Side-chain swaps in an antibody Fv against a RelE/ParE family toxin

The target is a type II toxin-antitoxin system RelE/ParE family toxin from Salinarimonas.

Target sequence: MPARLRIAPAAARDLDKVRLWLRQPGSGRQASLALRNIAAAIADLASAPFRWPESVDHPRRRVRIVRGHTIVYRVEPDDPLLPAEETRVIVLRVFQPRQNRVLG

Starting Fv, numbered sequentially along each chain: VH: QVQLVQSGAEVKKPGASVKVSCKASGYTFTDYAMNWVRQAPGQGLEWMGNIFPGSGNTNYNEKFKNRVTMTRDTSTSTVYMELSSLRSEDTAVYYCARDSVRGFDYWGQGTLVTVSS VL: DIVMTQSPDSLAVSLGERATINCKSSQSLDNDDGAMSDLTWYQQKPGQPPKLLIYWASLRASGVPDRFSGSGSGTDFTLTISSLQAEDVAVYYCQNYFNNVYTFGGGTKVEIK

Here is the predicted structure of the unmutated complex.
Amino acid sequence: MPARLRIAPAAARDLDKVRLWLRQPGSGRQASLALRNIAAAIADLASAPFRWPESVDHPRRRVRIVRGHTIVYRVEPDDPLLPAEETRVIVLRVFQPRQNRVLG
Amino acid sequence: QVQLVQSGAEVKKPGASVKVSCKASGYTFTDYAMNWVRQAPGQGLEWMGNIFPGSGNTNYNEKFKNRVTMTRDTSTSTVYMELSSLRSEDTAVYYCARDSVRGFDYWGQGTLVTVSS
Amino acid sequence: DIVMTQSPDSLAVSLGERATINCKSSQSLDNDDGAMSDLTWYQQKPGQPPKLLIYWASLRASGVPDRFSGSGSGTDFTLTISSLQAEDVAVYYCQNYFNNVYTFGGGTKVEIK
């Protein structure tokens, strides 16, 4: 029933940096929960590929914000009438809170 | 081409220490934590701990906390695992493995440490 | 500490048939808000280091054939090989991450019947 989920190389590198930051010794339970929430939000895109809005600046890009992080993804085919299982979700980027978006 | 190359096999006596090295190449050394995992002959995988190469910070499995020390040298992109007060049950293959969001995505070739009298 | 229990310890399956491996944690890996488990599957062939297969319970790593799939949540997780091939003979390990600790399951040896 869910869409196929793929994480693009740039998004994988984004997530590696987020993981490194959030898993430092002494980061505590809240950092661990934040990482799990981001992972769950990415997985949940497959259940509802078209639920989150398209970017104003980049058509065919969709944006979900979780724990201050911005998940940028697209859906193939980009047809909201299709059932999720006939689509593929591709996570393109995961930006850290707003200050990092300006740099990236 | 990410690559992790470990030091060679070692034979030790009970009570001694061993220090295994893992040299990383093909990626930015400080961007990923490094894990150590061991496997006794015919047994499963056992996580020993990890090190964050940028800070030098470590997390150790409680089982090894009093006997294991993990260090790194950023100038050579190398991590080290030292296990002290060796016992015969420490006979195992010791692996380094890179920590990524997708799990342990690259592993060293393994270093056999044999502890025998 | 979380204990990861795999079953069965050993599994014999005919070529082309389905192999099913179970992994159970002593505590739920899906915390309060249904967060996805950081559960990983590895394949290990004799004389080789483990190889990453599945991460986040269900996502295939790069280069992993479609016949491998992962599922489950909470405490119960499954690795399925839909049509066993000769090169799939190996030991399979699950792994979780929770509170800065990684824990491996005991392994499941898959053989051809």

Nothing here is measured in a lab: every structure and every outcome is a computational prediction.

Trial 1. For the VH Y32D variant, binding to the target probably deteriorates sharply. In the starting design, Y32 in CDR-H1 lies against the target's helical residue D16 and hydrogen-bonds to it. The variant has no reliable modelled pose, but the chemistry suggests a cause: aspartate cannot normally donate that hydrogen bond, and it brings a negative charge toward another negative charge. Y32 stays.

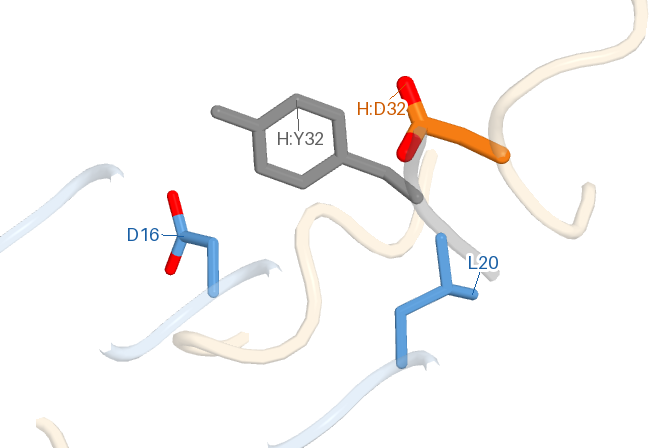
VH Y32D near target D16 and L20, with the old side chain in gray, the new one in orange and the target's residues in blue. Only one of the repeated predictions is pictured each time, with dashes for its possible hydrogen bonds; the text counts only contacts that most of the models share.

Trial 2. VH V101L is evaluated next, and the result is predicted to be a much looser binder than the starting design. V101 in CDR-H3 touches target L15 and makes a backbone hydrogen bond with D16. With leucine, the Fv cannot be placed on the target with confidence. Both side chains are hydrophobic, so shape is the likelier problem: the longer leucine may hold the loop too far from the helix. The swap is dropped.

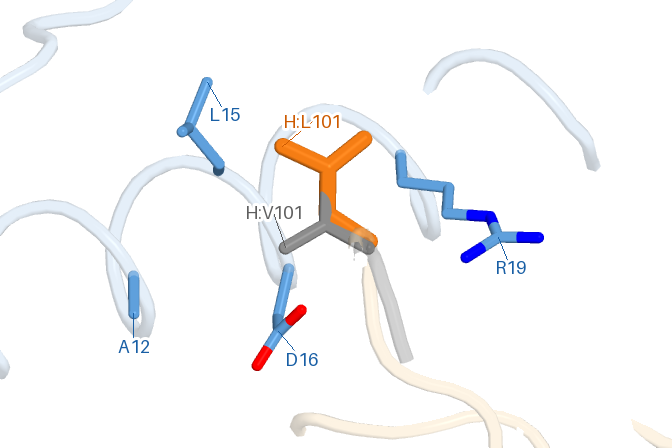
VH V101L with target A12, L15, D16 and R19.

Trial 3. According to the structural model, VL W56V greatly decreases binding to the target. W56 in CDR-L2 covers a nonpolar patch formed by target I7, on a strand, and A39 and I42, on a helix. No dependable pose emerges for the variant. Valine is presumably too small to span these two structural elements as the broad indole ring does, and W56 is retained.

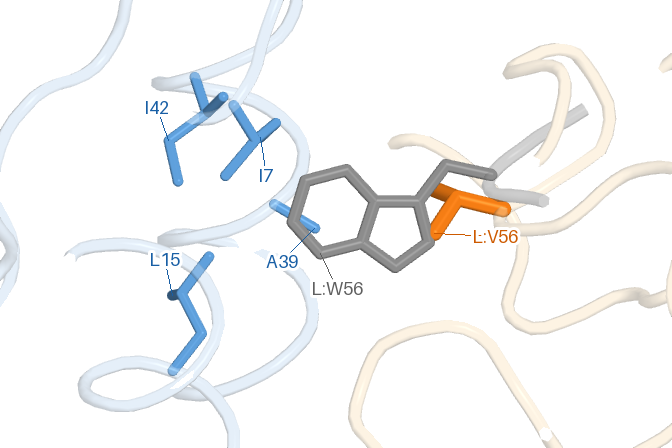
VL W56V with target I7, L15, A39 and I42.

Trial 4. The VL Y97F variant is predicted to bind about as well as the starting design. Y97 in CDR-L3 rests against target R23, and phenylalanine does the same. The swap removes only the hydroxyl, which therefore seems to contribute little here. With no gain, the starting design remains the best design so far.

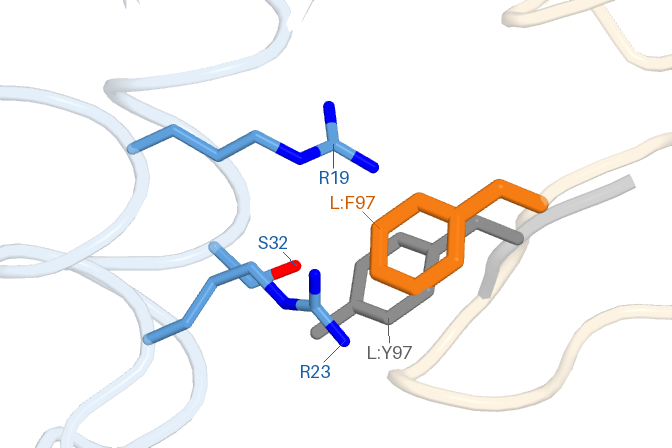
VL Y97F with target R19, R23 and S32.

Trial 5. As far as binding the target goes, VH D99E together with VL L59I is expected to be detrimental. D99 in CDR-H3 forms a salt bridge with target R19, while L59 in CDR-L2 contacts target L5 on a strand. The variant's pose is uncertain. Both swaps preserve chemistry but alter geometry: glutamate carries its charge one carbon farther out, and isoleucine branches closer to the backbone. Either could spoil a close fit, and this trial cannot separate them. Neither is kept.

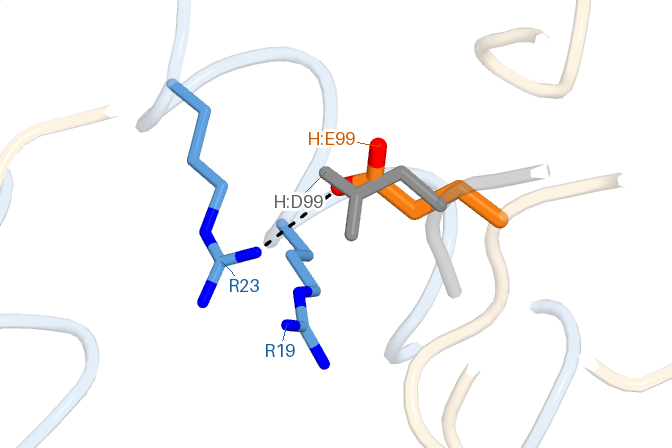
VH D99E with target R19 and R23.

Trial 6. For the variant combining VH S100H and VL W56L, binding probably falls steeply. S100 in CDR-H3 has a backbone hydrogen bond with target R19, and W56 covers target I7, A39 and I42. The model finds no convincing arrangement for the new complex. Losing the tryptophan ring may be explanation enough, given trial 3, though a bulky histidine could also crowd the helix. Both swaps are discarded.

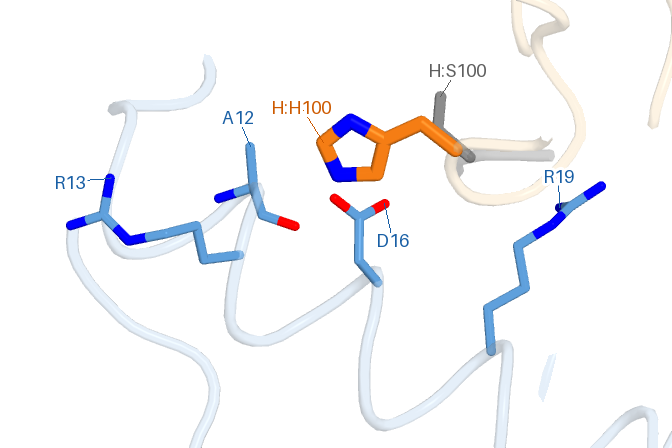
VH S100H, with the variant laid onto the earlier design's pose, near target A12, R13, D16 and R19.

Trial 7. VL D33T and VL D38E are evaluated together, and the result is a predicted tighter binder than the starting design. Both lie in CDR-L1. Position 33 only grazes target N37 before and after, and position 38 keeps its salt bridge with target R19. The longer glutamate might reach the arginine more comfortably, but the contacts do not explain the gain or assign it to either swap. Both are carried forward in the new best design so far.

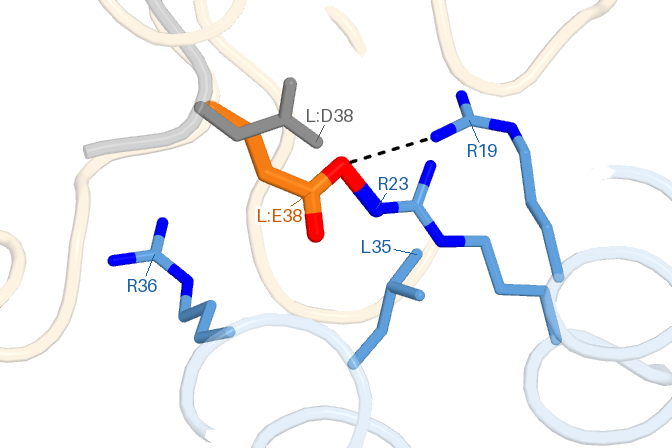
VL D38E with target R19, R23, L35 and R36.

Trial 8. According to the model, VL F98L leaves binding essentially unaffected. F98 in CDR-L3 leans on target R36, whereas the smaller leucine hardly reaches it. Since this contact fades at no evident cost, it is probably peripheral. F98 stays in the best design so far.

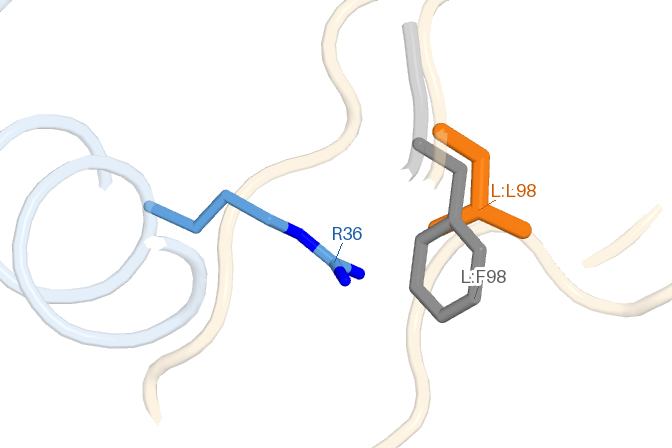
VL F98L with target R36.

Trial 9. The VL M36P variant is predicted to be a stronger binder than the best design so far. M36 in CDR-L1 lies across target A39, A40 and A43. Proline keeps A39 and A43, while neighbouring VL A35 takes over A40. VL T33 now meets target R36 and VH V101 meets target A12, although the salt bridge from VL E38 to target R19 is lost. Alanines leave a flat helical surface that suits a compact nonpolar ring, and proline may also stiffen the loop in a favorable shape. P36 is carried forward.

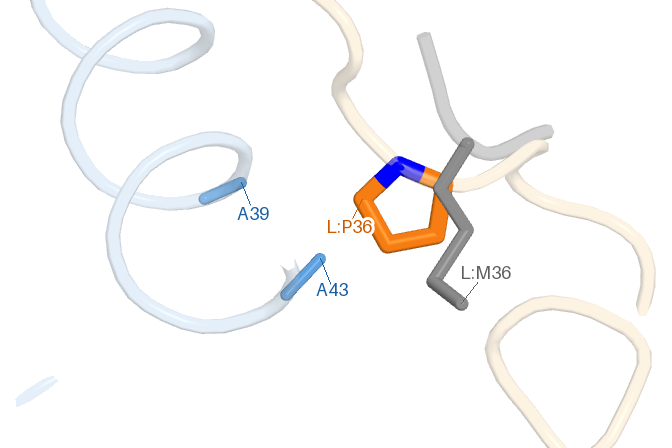
VL M36P, with the old binder laid onto the new pose, near target A39 and A43.

Trial 10. For binding the target, VH F52W is computed to be neutral. F52 in CDR-H2 contacts target L20 and Q24, where a helix gives way to a loop. Tryptophan keeps L20 and trades Q24 for R23. Elsewhere, VL R60 no longer sits close to the like-charged target R6. The site seems to accommodate either aromatic ring without rewarding the larger one, so F52 remains.

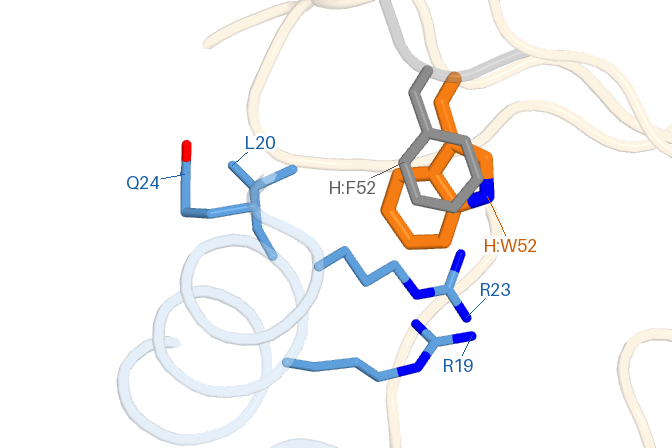
VH F52W with target R19, L20, R23 and Q24.

Trial 11. For the VH F52G variant, binding probably weakens. Glycine has no side chain to replace the ring's contacts with target L20 and Q24, and it makes no lasting contact of its own. VL R60 again moves out of range of target R6, without rescuing the design. Taken with trial 10, this suggests that position 52 needs enough bulk to cover L20. The swap is rejected.

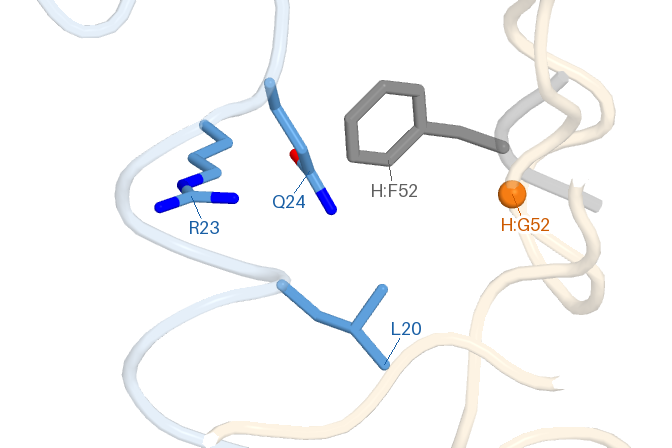
VH F52G with target L20, R23 and Q24.

Trial 12. With VH Y32N under evaluation, the Fv is predicted to bind more tightly than the best design so far. By this stage Y32 only packs against target D16, whereas asparagine hydrogen-bonds to it. VH S100 also gains a hydrogen bond to D16, and VH D31 gains packing and a salt bridge with target K17, while VH V101 loses its packing on D16. Compare trial 1, albeit on an earlier design: asparagine and aspartate are nearly the same size, but the amide is neutral and can donate a hydrogen bond. That difference probably explains their opposite outcomes. N32 is carried forward.

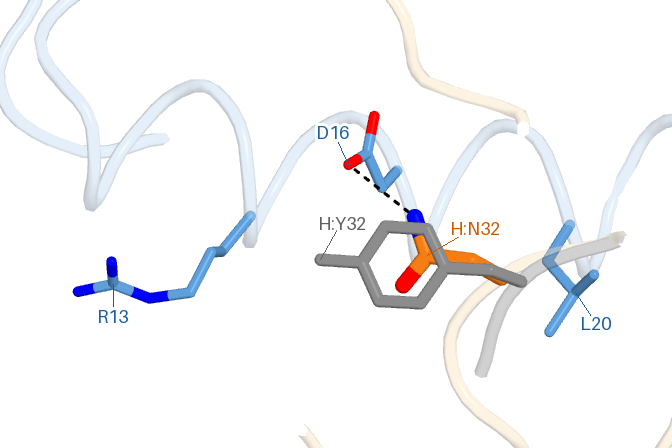
VH Y32N with target R13, D16 and L20.

Trial 13. According to the model, combining VL T33L, R60E, Y97D and F98N increases binding. In CDR-L2, R60 has no stable target contact, but E60 forms a salt bridge with target R4. In CDR-L3, D97 replaces the tyrosine's packing on target R23 with salt bridges to both R19 and R23. L33 touches target R36 as threonine did, and position 98 has no persistent contact before or after. Some interactions go: VH S100's backbone hydrogen bond and VH V101's packing with R19, and a salt bridge that VL E38 was making with R23. Matching acids to the target's arginines is a plausible source of the gain, but no swap is isolated. All four are carried forward.

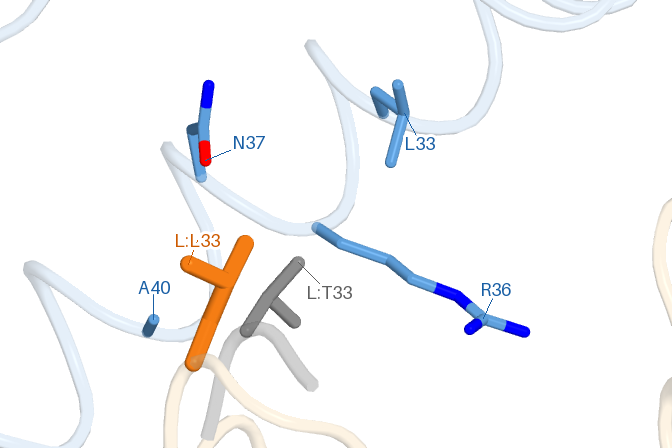
VL T33L with target L33, R36, N37 and A40.

Trial 14. The variant with VH S100T and VL P36W, D97L and Y102S is predicted to be a far weaker binder than the best design so far. Beforehand, S100 hydrogen-bonds to target D16, P36 sits on A39 and A43, D97 pairs with R19 and R23, and Y102 in CDR-L3 hydrogen-bonds to the same two arginines. No trustworthy pose results. Leucine has no charge, serine is probably too short to replace tyrosine, and tryptophan and threonine add bulk at close contacts. Blame cannot be apportioned, and none of the swaps is kept.

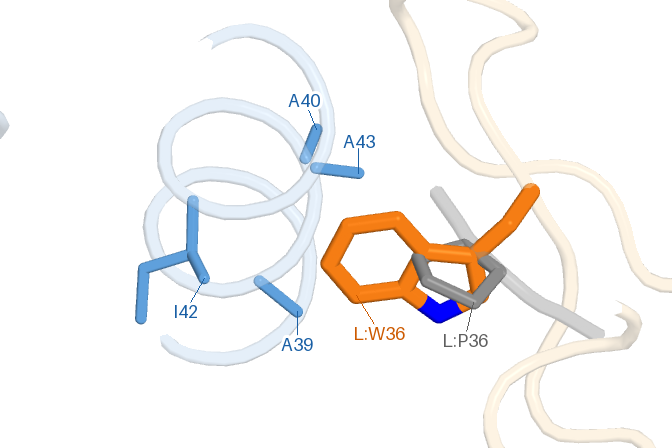
VL P36W with target A39, A40, I42 and A43.

Trial 15. As far as binding goes, VH D31L with VL A35P is expected to be detrimental. In CDR-H1, leucine still touches target K17 but cannot form D31's salt bridge. In CDR-L1, proline only brushes target A40, against which A35 was packed. VH V101 gains contact with target R19 and VL N31 with R36, but VH F52 and N57 lose their contacts with Q24, and VH S100 loses its hydrogen bond to D16. The lost polar interactions may outweigh the new packing, though either swap could be responsible. Both are dropped.

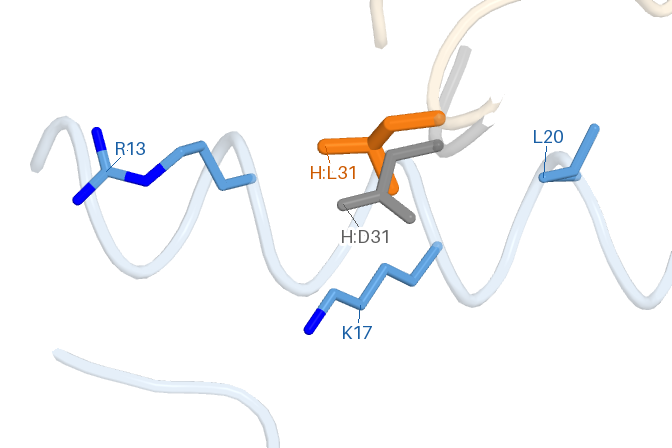
VH D31L with target R13, K17 and L20.

The best design overall is the one from trial 13. It differs from the start by VH Y32N and VL D33L, M36P, D38E, R60E, Y97D and F98N, and is predicted to bind far better, with a confidently modelled interface.

Final Fv: VH: QVQLVQSGAEVKKPGASVKVSCKASGYTFTDNAMNWVRQAPGQGLEWMGNIFPGSGNTNYNEKFKNRVTMTRDTSTSTVYMELSSLRSEDTAVYYCARDSVRGFDYWGQGTLVTVSS VL: DIVMTQSPDSLAVSLGERATINCKSSQSLDNDLGAPSELTWYQQKPGQPPKLLIYWASLEASGVPDRFSGSGSGTDFTLTISSLQAEDVAVYYCQNDNNNVYTFGGGTKVEIK

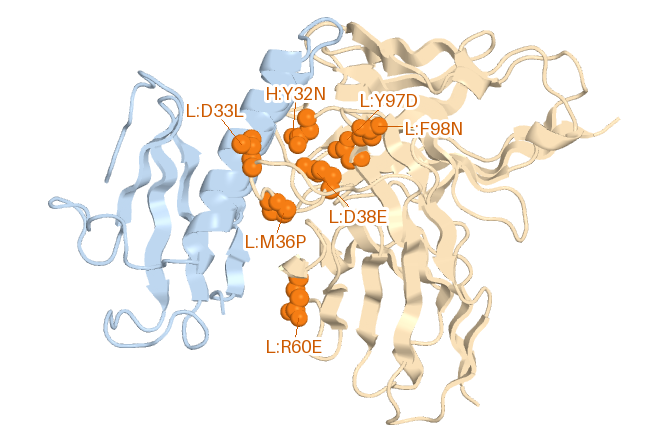
The whole final complex, with the target in pale blue, the binder in pale orange and the side chains that differ from the start as orange spheres.

Against this target, the predictions favor acidic side chains facing its basic residues: VH D99 and VL D97 at R19, VL D97 at R23, VH D31 at K17 and VL E60 at R4, with VL Y102 adding hydrogen bonds to R19 and R23. Support for these comes from modelled contacts and combined swaps. Target D16 instead calls for neutral hydrogen-bond donors, such as VH N32 and S100. VH D105 remains close to D16, a possible repulsion that no trial tests.

The nonpolar contacts appear to depend on size and shape. The predictions favor tryptophan at VL 56 over target I7, A39 and I42, valine at VH 101 against A12 and L15, proline at VL 36 on A39 and A43, and an aromatic ring at VH 52 over L20. VL 98 looks tolerant of change. They argue against an acid at VH 32, shrinking VL W56, lengthening VH V101, stripping the side chain from VH 52 and, less certainly, replacing salt-bridging acids with hydrophobic residues.